The surface this antibody covered was a mixed one: a strand with exposed backbone and valine side chains, the face of a neighbouring helix, and a scattering of acidic and basic groups. It belonged to a DUF6894 domain-containing protein from Rhizobium.

The target sequence: MPRFYFNVVSDTGTVVDPDGSELATIEDARREAVQDARALMSQAILSGKDISARKIYICDEQGSLLLIVPFADTIRSAD

The starting antibody Fv: VH: EVQLVQSGAEVKKPGDSLKISCKGSGYSFTSHWIGWVRQKPGKGLEWMGIIYPGDSDTRYSPSSLGQVSISVDKSISTAYLQWSSLKASDTAMYYCARLPQRPRPRHAFWAFEYWGQGTLVTVSS VL: QSVLTQPPSVSAAPGQKVTISCSGSNSNIGRGAVSWYQQLPETAPKLLIYEDDFRASGIPDRFSGSKSGTSATLGITGLQTGDEADYYCGTYDVSSKSYVFGTGTKVTVL

Computed backbone of the complex, before any changes:
Amino acid sequence: MPRFYFNVVSDTGTVVDPDGSELATIEDARREAVQDARALMSQAILSGKDISARKIYICDEQGSLLLIVPFADTIRSAD
Amino acid sequence: EVQLVQSGAEVKKPGDSLKISCKGSGYSFTSHWIGWVRQKPGKGLEWMGIIYPGDSDTRYSPSSLGQVSISVDKSISTAYLQWSSLKASDTAMYYCARLPQRPRPRHAFWAFEYWGQGTLVTVSS
Amino acid sequence: QSVLTQPPSVSAAPGQKVTISCSGSNSNIGRGAVSWYQQLPETAPKLLIYEDDFRASGIPDRFSGSKSGTSATLGITGLQTGDEADYYCGTYDVSSKSYVFGTGTKVTVL
């Protein structure tokens, strides 16, 4: 199974995923990134912080960028 | 409130075994990584390892691997640091500290949010 | 061998500003989130700053963090006698698969 790396990019830099995850498809990786972003935002909101400007860069084992998942795209405004 | 309460100070001799404890309260014990940090007299902080109580996923620093054992008893919300044979160089203050909630150890967002009061271990003949 | 290098000490008069540097590498500061810890005399460390520049709960805004490349900085403005402590940076090092603390900086209030 391919291994995907989920790096978090912010205005201060990139926090890398040192281990990666074995997932069957890029669609599975996108779904994982949506869950990561929502979990990180949920924890940040409880601390009074808005991190929705961050992004997840999904990379392969060679470091090639496959997909960008903006945090803001994983949630929808209700009002 | 989140609290990490450690066992009391220990005075030991080289070759003794020892198991010190860190009891967590005020949060879901199985949902947060907990780590051990040592500080030798007059020195800085040194990370020893972490454990995830939910599944016992355990990671050691190179200097701690094979020297100590990290474990948990989740029925009593307690983490342990254990030596089979203490050395004089093990004399230090030992802190337990809690990381942010899993599931995100995948990202290198390590921060030790809450700390125990420390356990002083003195090893001398 | 992974090392986060800090100056051994810094000092200033009350009310002044100090900065504490933390020099690392692409295997640690360049690839991870930096935290800062305060250790008052005879006490456990306390988290000041996490994820490079966010203050922990209850930390006053005269404490600030920043990161550029492979270096990070803690700033303390309005220095008070209660700030006299040891300060450590910390981050994950991907090459050693270990968390690394900086060498520590003693802040003295003159």

All structures and binding effects here were predicted by a model, and experiments might tell a different story. Numbering runs sequentially along each chain. Antibody residues are marked heavy or light, and the others belong to the target.

At the outset, heavy CDR3 set arginines against the target's Glu32 and Asp36, and a phenylalanine against Val8, Val15 and Leu40. Light CDR1 met Val16, and light Glu51 paired with the target's Arg54. Each mutant was built on the best design so far, which we'll call the parent, and compared with it.

We begin with heavy Arg59→Tyr, in CDR2, where the arginine formed a salt bridge with the target's Asp19. Computed binding went down sharply, and the complex could no longer be placed reliably. Tyrosine carries no positive charge, so the likely cause was the loss of that pairing. The arginine stayed.

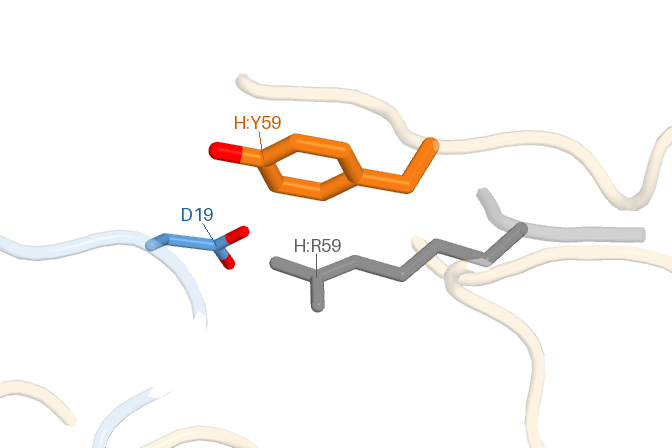
Heavy Arg59→Tyr beside target Asp19, with the old side chain in gray, the new one in orange and the target in blue. Dashes in these pictures mark polar contacts in a single prediction; a bond that most other predictions lack is treated as absent in the text.

Next came heavy Arg104→Phe / light Tyr92→Arg, one mutation in each CDR3. The arginine had paired with Asp36, and the tyrosine had rested on Pro18. The predicted effect was positive, and this mutant became the parent. Heavy Phe104 found no lasting partner, but light Arg92 formed a second salt bridge to Asp19. Heavy Arg102 also gained contacts with Glu32 and Gln35, while light CDR2 let go of Thr12 and Ile51. Better pairing with the target's acids may explain the gain, though neither mutation could be credited alone.

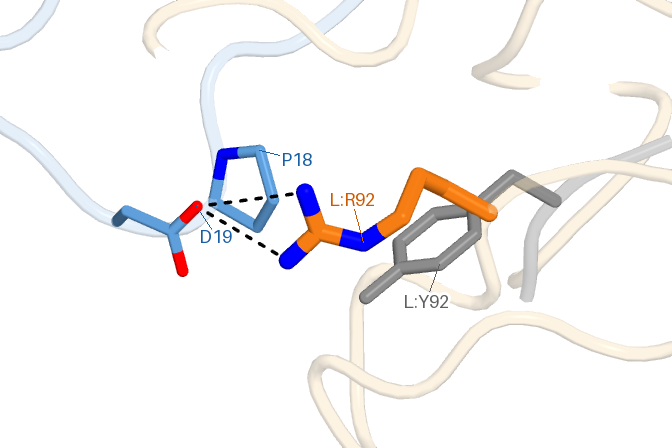
Light Tyr92→Arg with target Pro18 and Asp19.

Heavy Phe109→Met replaced the ring lying against Val8, Val15 and Leu40. Computed binding was essentially unchanged, and the parent was retained. Methionine reached the same three residues, suggesting that a long, flexible hydrophobic side chain could stand in for the ring in this setting.

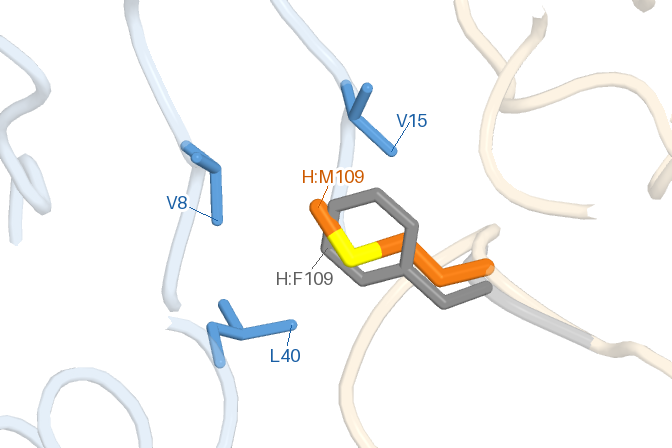
Heavy Phe109→Met with target Val8, Val15 and Leu40.

Over in CDR1, light Arg31→Ile changed a residue that leaned on Val16 and shared a backbone hydrogen bond with it. This was expected to reduce affinity greatly. Isoleucine kept both interactions, but light Val94 came away from Val16 and light Lys97 from Pro18, while light Tyr50 gained a hydrogen bond to the Gln43 backbone. Perhaps branching so near the backbone disturbed the neighbouring light CDR3.

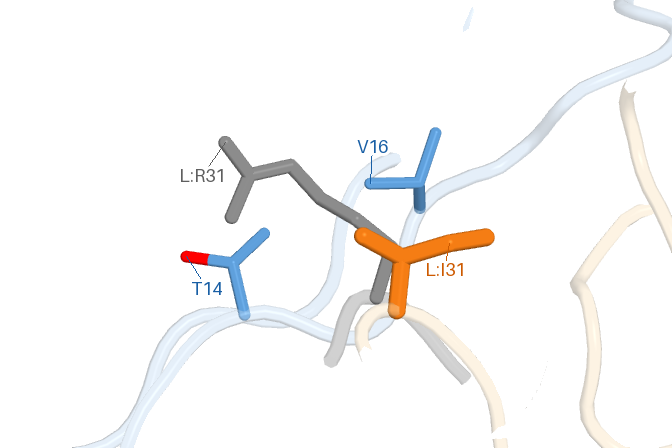
Light Arg31→Ile near target Thr14 and Val16.

What about light Arg92→Lys, which exchanged one positive group for another at the salt bridge with Asp19? The predicted effect was strongly negative. Lysine still paired with Asp19 and also touched Pro18, so the contacts did not explain the drop. Arginine's flat guanidinium group can offer a carboxylate two hydrogen bonds at once, and that geometry may have mattered.

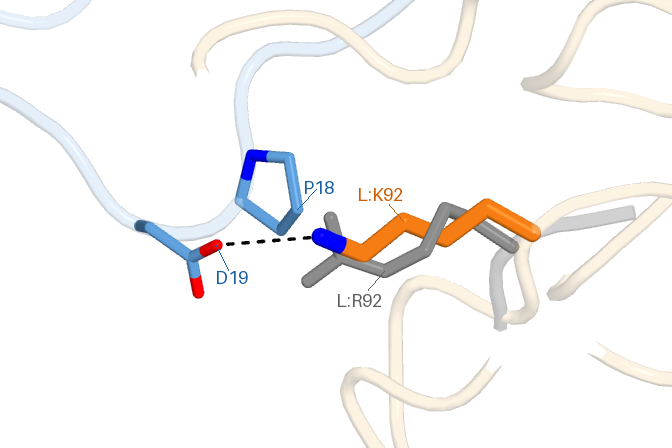
Light Arg92→Lys with target Pro18 and Asp19.

Heavy Arg102→Ile / heavy Phe109→Leu altered two parts of CDR3. The arginine had bridged to Glu32 and Asp36 and lain against Gln35, while the phenylalanine had covered Val8, Val15 and Leu40. Computed binding fell a long way. Isoleucine settled against Ala39, Leu40 and Gln43, leucine reached only Leu40, and heavy His107 lost its hydrogen bond to the Phe6 backbone. Lost charge pairing, poorer coverage of the valines, or both could have been responsible.

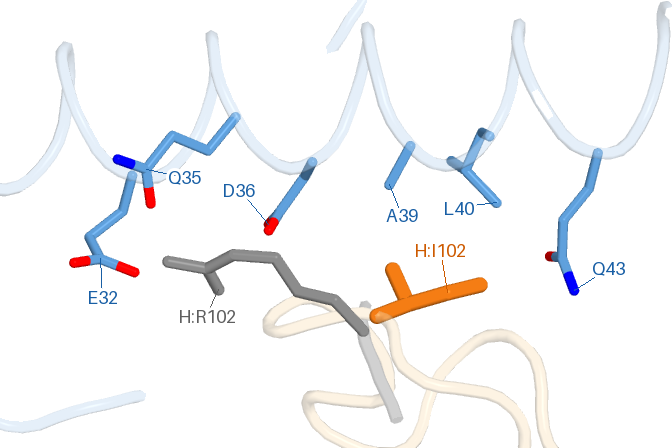
Heavy Arg102→Ile with target Glu32, Gln35, Asp36, Ala39, Leu40 and Gln43.

Light Arg31→Phe put a ring where the arginine met Val16. The mutation was expected to hurt. Both the backbone hydrogen bond and the packing survived, and the only contact lost was between heavy Arg102 and Gln35, which left the cause unclear.

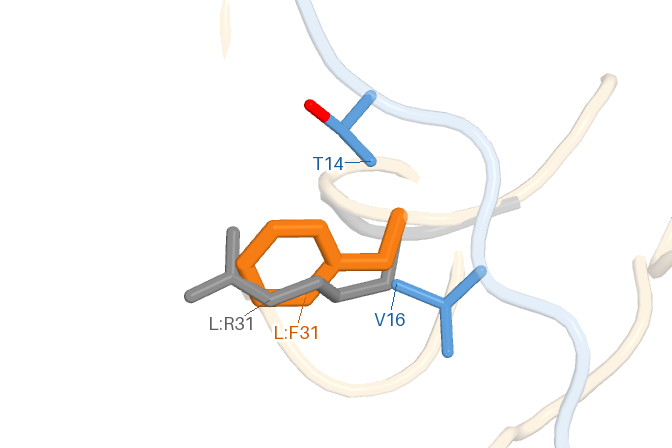
Light Arg31→Phe near target Thr14 and Val16.

Heavy Phe109→Pro / light Arg31→Ala changed both the ring on the hydrophobic patch and the arginine on Val16. The predicted effect was large and negative, with no dependable bound arrangement to inspect. Both new side chains were smaller, and proline also restricts the backbone, so lost packing or a distorted loop seemed plausible.

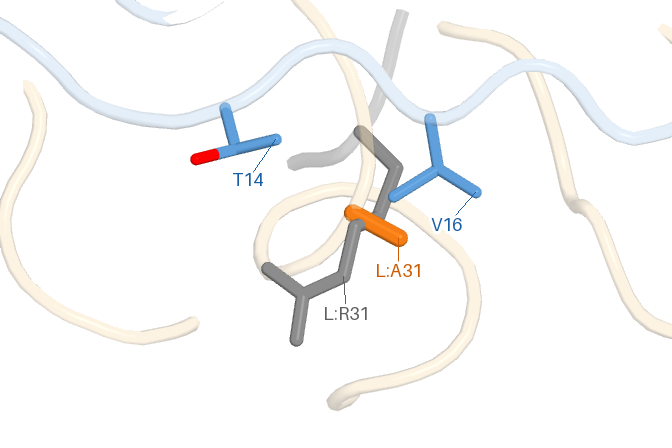
Light Arg31→Ala near target Thr14 and Val16.

Light Tyr50→Gln took us into the framework, where the tyrosine only grazed Gln43 and Ser47. Computed binding stayed about level, and the mutation was not kept. Glutamine brushed Gln43 alone. Apparently this peripheral position could accept another neutral polar residue.

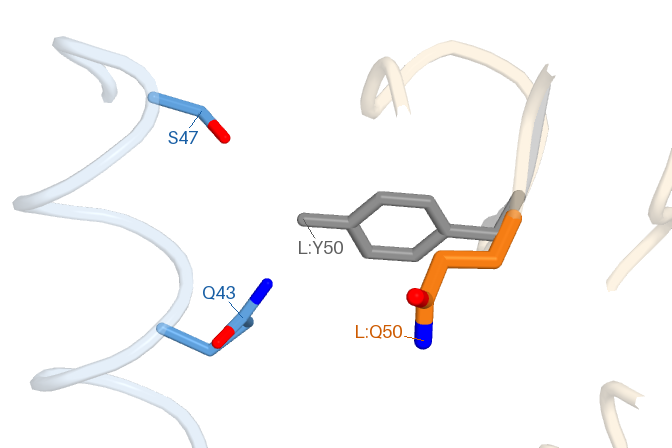
Light Tyr50→Gln with target Gln43 and Ser47.

Heavy Ala108→Gly removed a methyl group from a CDR3 residue whose backbone was hydrogen bonded to that of Val16. Computed binding went up, giving us a new parent. Glycine actually lost that bond and only skimmed Val15 and Val16, and heavy Arg102 gave up Gln35 and Asp36. However, heavy Pro103 now reached Ala39, and heavy Phe104 lay against Leu40 and Gln43. Glycine's backbone freedom probably let the loop settle onto the helix, trading polar contacts for packing.

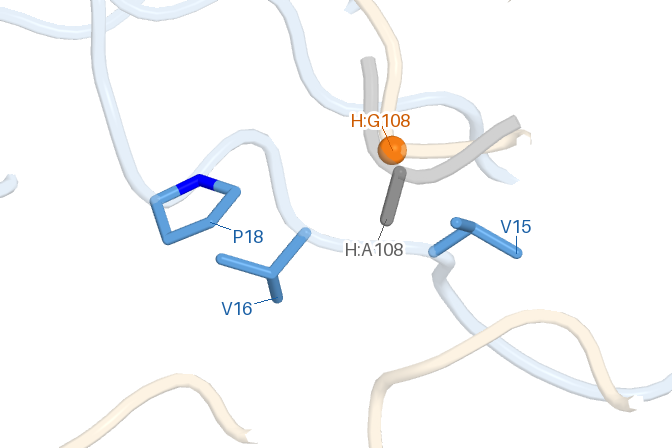
Heavy Ala108→Gly with target Val15, Val16 and Pro18.

On that parent, light Arg31→Leu again replaced the arginine that held Val16 through packing and a backbone hydrogen bond. It was expected to enhance affinity and was carried forward. Leucine made the same contacts, so these gave no explanation. Its shape may have suited the valine better than β-branched isoleucine or bulky phenylalanine did. Bear in mind, though, that those two were tried before heavy Gly108 was present.

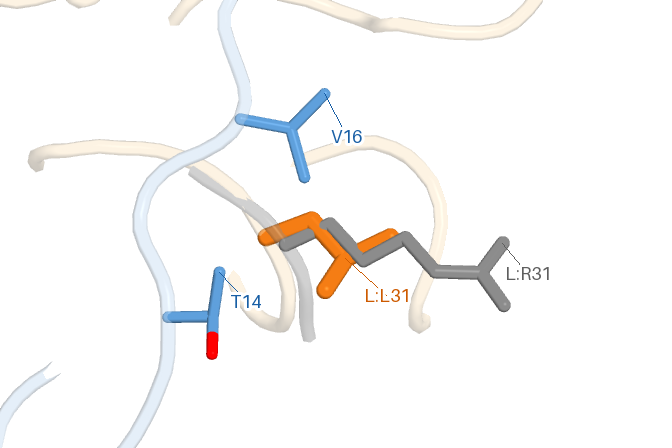
Light Arg31→Leu near target Thr14 and Val16.

In light Gly32→Thr / light Arg92→Lys, the glycine had scarcely reached Val15, while the arginine had rested on Pro18 and paired with Asp19. Together the mutations were expected to hurt badly. Threonine made only glancing contact with Val15 and Val16, and lysine kept the arginine's partners, but light Val94 and light Lys97 lost their hold on Val16 and Pro18. The lysine alone had been costly earlier, so threonine's share was uncertain.

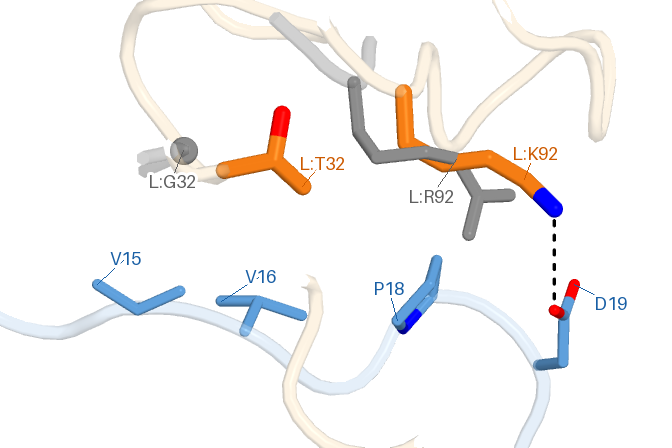
Light Gly32→Thr / light Arg92→Lys with target Val15, Val16, Pro18 and Asp19.

Light Gly32→Leu / light Asp53→Gln changed the same glycine beside Val15, along with a CDR2 aspartate that held Lys49 by a salt bridge and a backbone hydrogen bond. Computed binding dropped steeply. Leucine found Val16 and Pro18, but glutamine had no stable partner. Heavy His107 also lost Ile56, heavy Phe109 lost Val8, and light Phe54 lost Ser47. The added bulk may have shifted the interface, or the release of Lys49 may have loosened it.

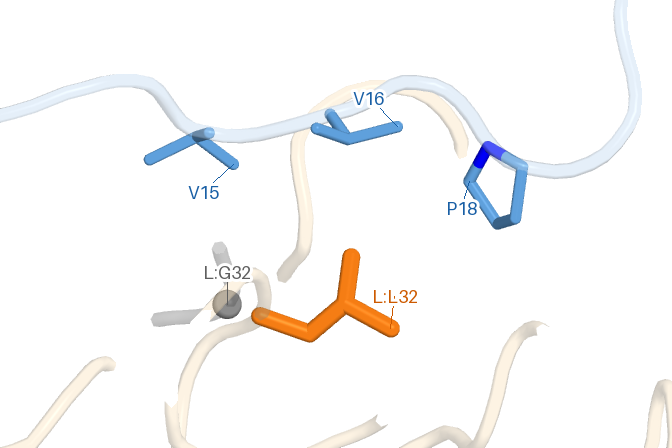
Light Gly32→Leu with target Val15, Val16 and Pro18.

Heavy Phe109→Ile / light Phe54→Asp replaced two rings, the first on Val8, Val15 and Leu40, the second on Ala44, Ser47 and Lys49. Here the predicted effect was negative. Aspartate formed a salt bridge with Lys49, but isoleucine made no persistent contact, and heavy His107 parted from Leu40. The new charge pair apparently did not repay the lost packing.

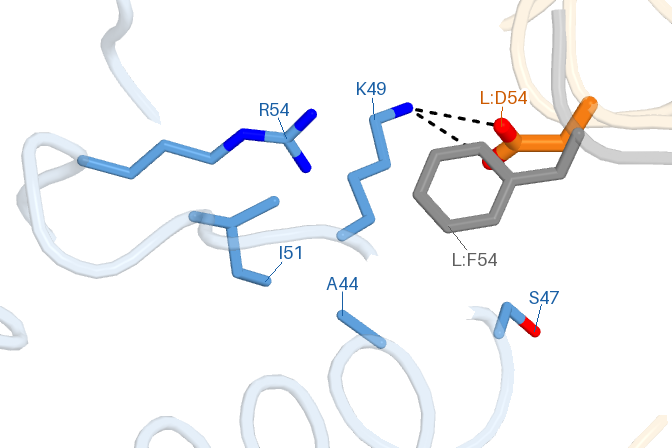
Light Phe54→Asp with target Ala44, Ser47, Lys49, Ile51 and Arg54.

Light Tyr50→Asp returned to the framework residue at the fringe of Gln43 and Ser47. It was expected to reduce affinity substantially. Aspartate brushed Gln43 just as glutamine had, so contacts did not distinguish them. One possibility was the cost of placing a negative charge next to the already acidic light CDR2.

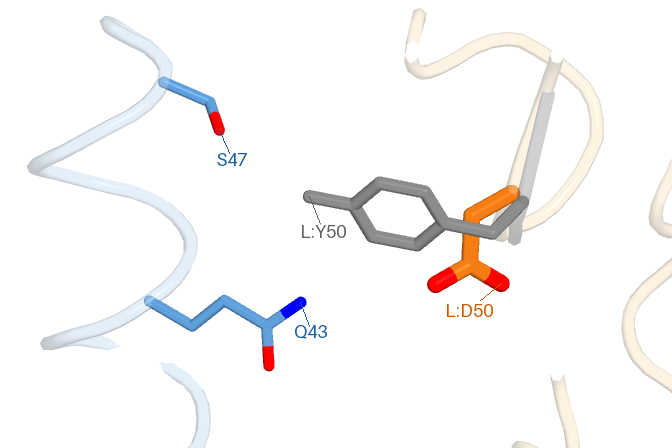
Light Tyr50→Asp with target Gln43 and Ser47.

Heavy Phe109→Met then came up again, in a parent now carrying heavy Gly108 and light Leu31, with the ring still on Val8, Val15 and Leu40. Computed binding went down. This time methionine reached only Val8. The resettled loop may have depended more on the ring, a reminder that a mutation tolerated in one parent need not be tolerated in another.

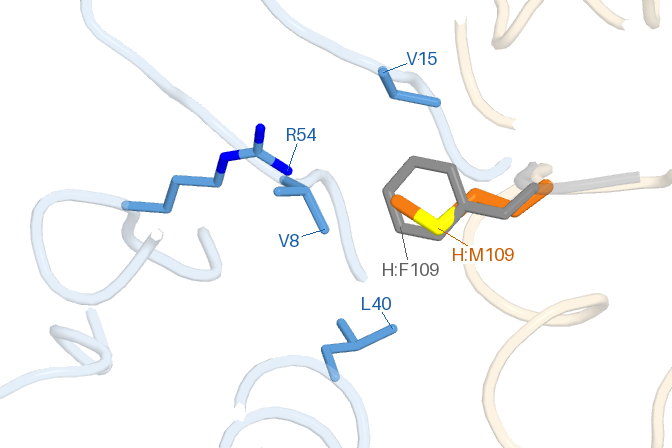
Heavy Phe109→Met with target Val8, Val15, Leu40 and Arg54.

The best design therefore carried heavy Arg104→Phe / heavy Ala108→Gly / light Arg31→Leu / light Tyr92→Arg. Its predicted binding was far better than that of the starting antibody, and its interface was modelled with confidence.

Its sequence: VH: EVQLVQSGAEVKKPGDSLKISCKGSGYSFTSHWIGWVRQKPGKGLEWMGIIYPGDSDTRYSPSSLGQVSISVDKSISTAYLQWSSLKASDTAMYYCARLPQRPFPRHGFWAFEYWGQGTLVTVSS VL: QSVLTQPPSVSAAPGQKVTISCSGSNSNIGLGAVSWYQQLPETAPKLLIYEDDFRASGIPDRFSGSKSGTSATLGITGLQTGDEADYYCGTRDVSSKSYVFGTGTKVTVL

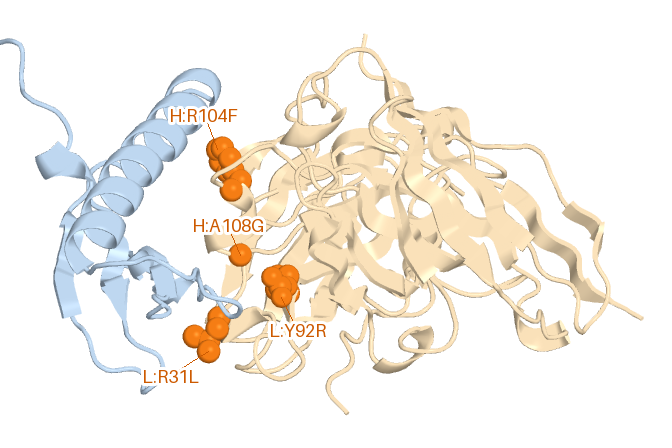
The final complex, with the target in pale blue, the antibody in pale orange and the side chains that differ from the start as orange spheres.

So what did this target want from a binder? The predictions favored arginines facing its acids: heavy Arg59 and light Arg92 at Asp19, and heavy Arg106 at Glu32 and Asp36. In return, light Glu51 and light Asp53 met the target's Arg54 and Lys49. They also favored broad packing, with heavy Phe109 over Val8, Val15 and Leu40, heavy His107 hydrogen bonded between Phe6 and Asp36, and heavy Pro103, heavy Phe104 and light Phe54 along the helix, although several of these positions were never varied alone, or at all. A flexible glycine suited heavy 108, and leucine suited light 31, against Val16.

The things to avoid, by the same predictions, were tyrosine at heavy 59, lysine at light 92, isoleucine or phenylalanine at light 31, aspartate at light 50, and giving up the ring at heavy 109. Larger residues at light 32 looked risky too, though they appeared only in double mutants. Matching charge or hydrophobicity was not enough in these models, where the shape of each side chain and the loop around it seemed to count as well.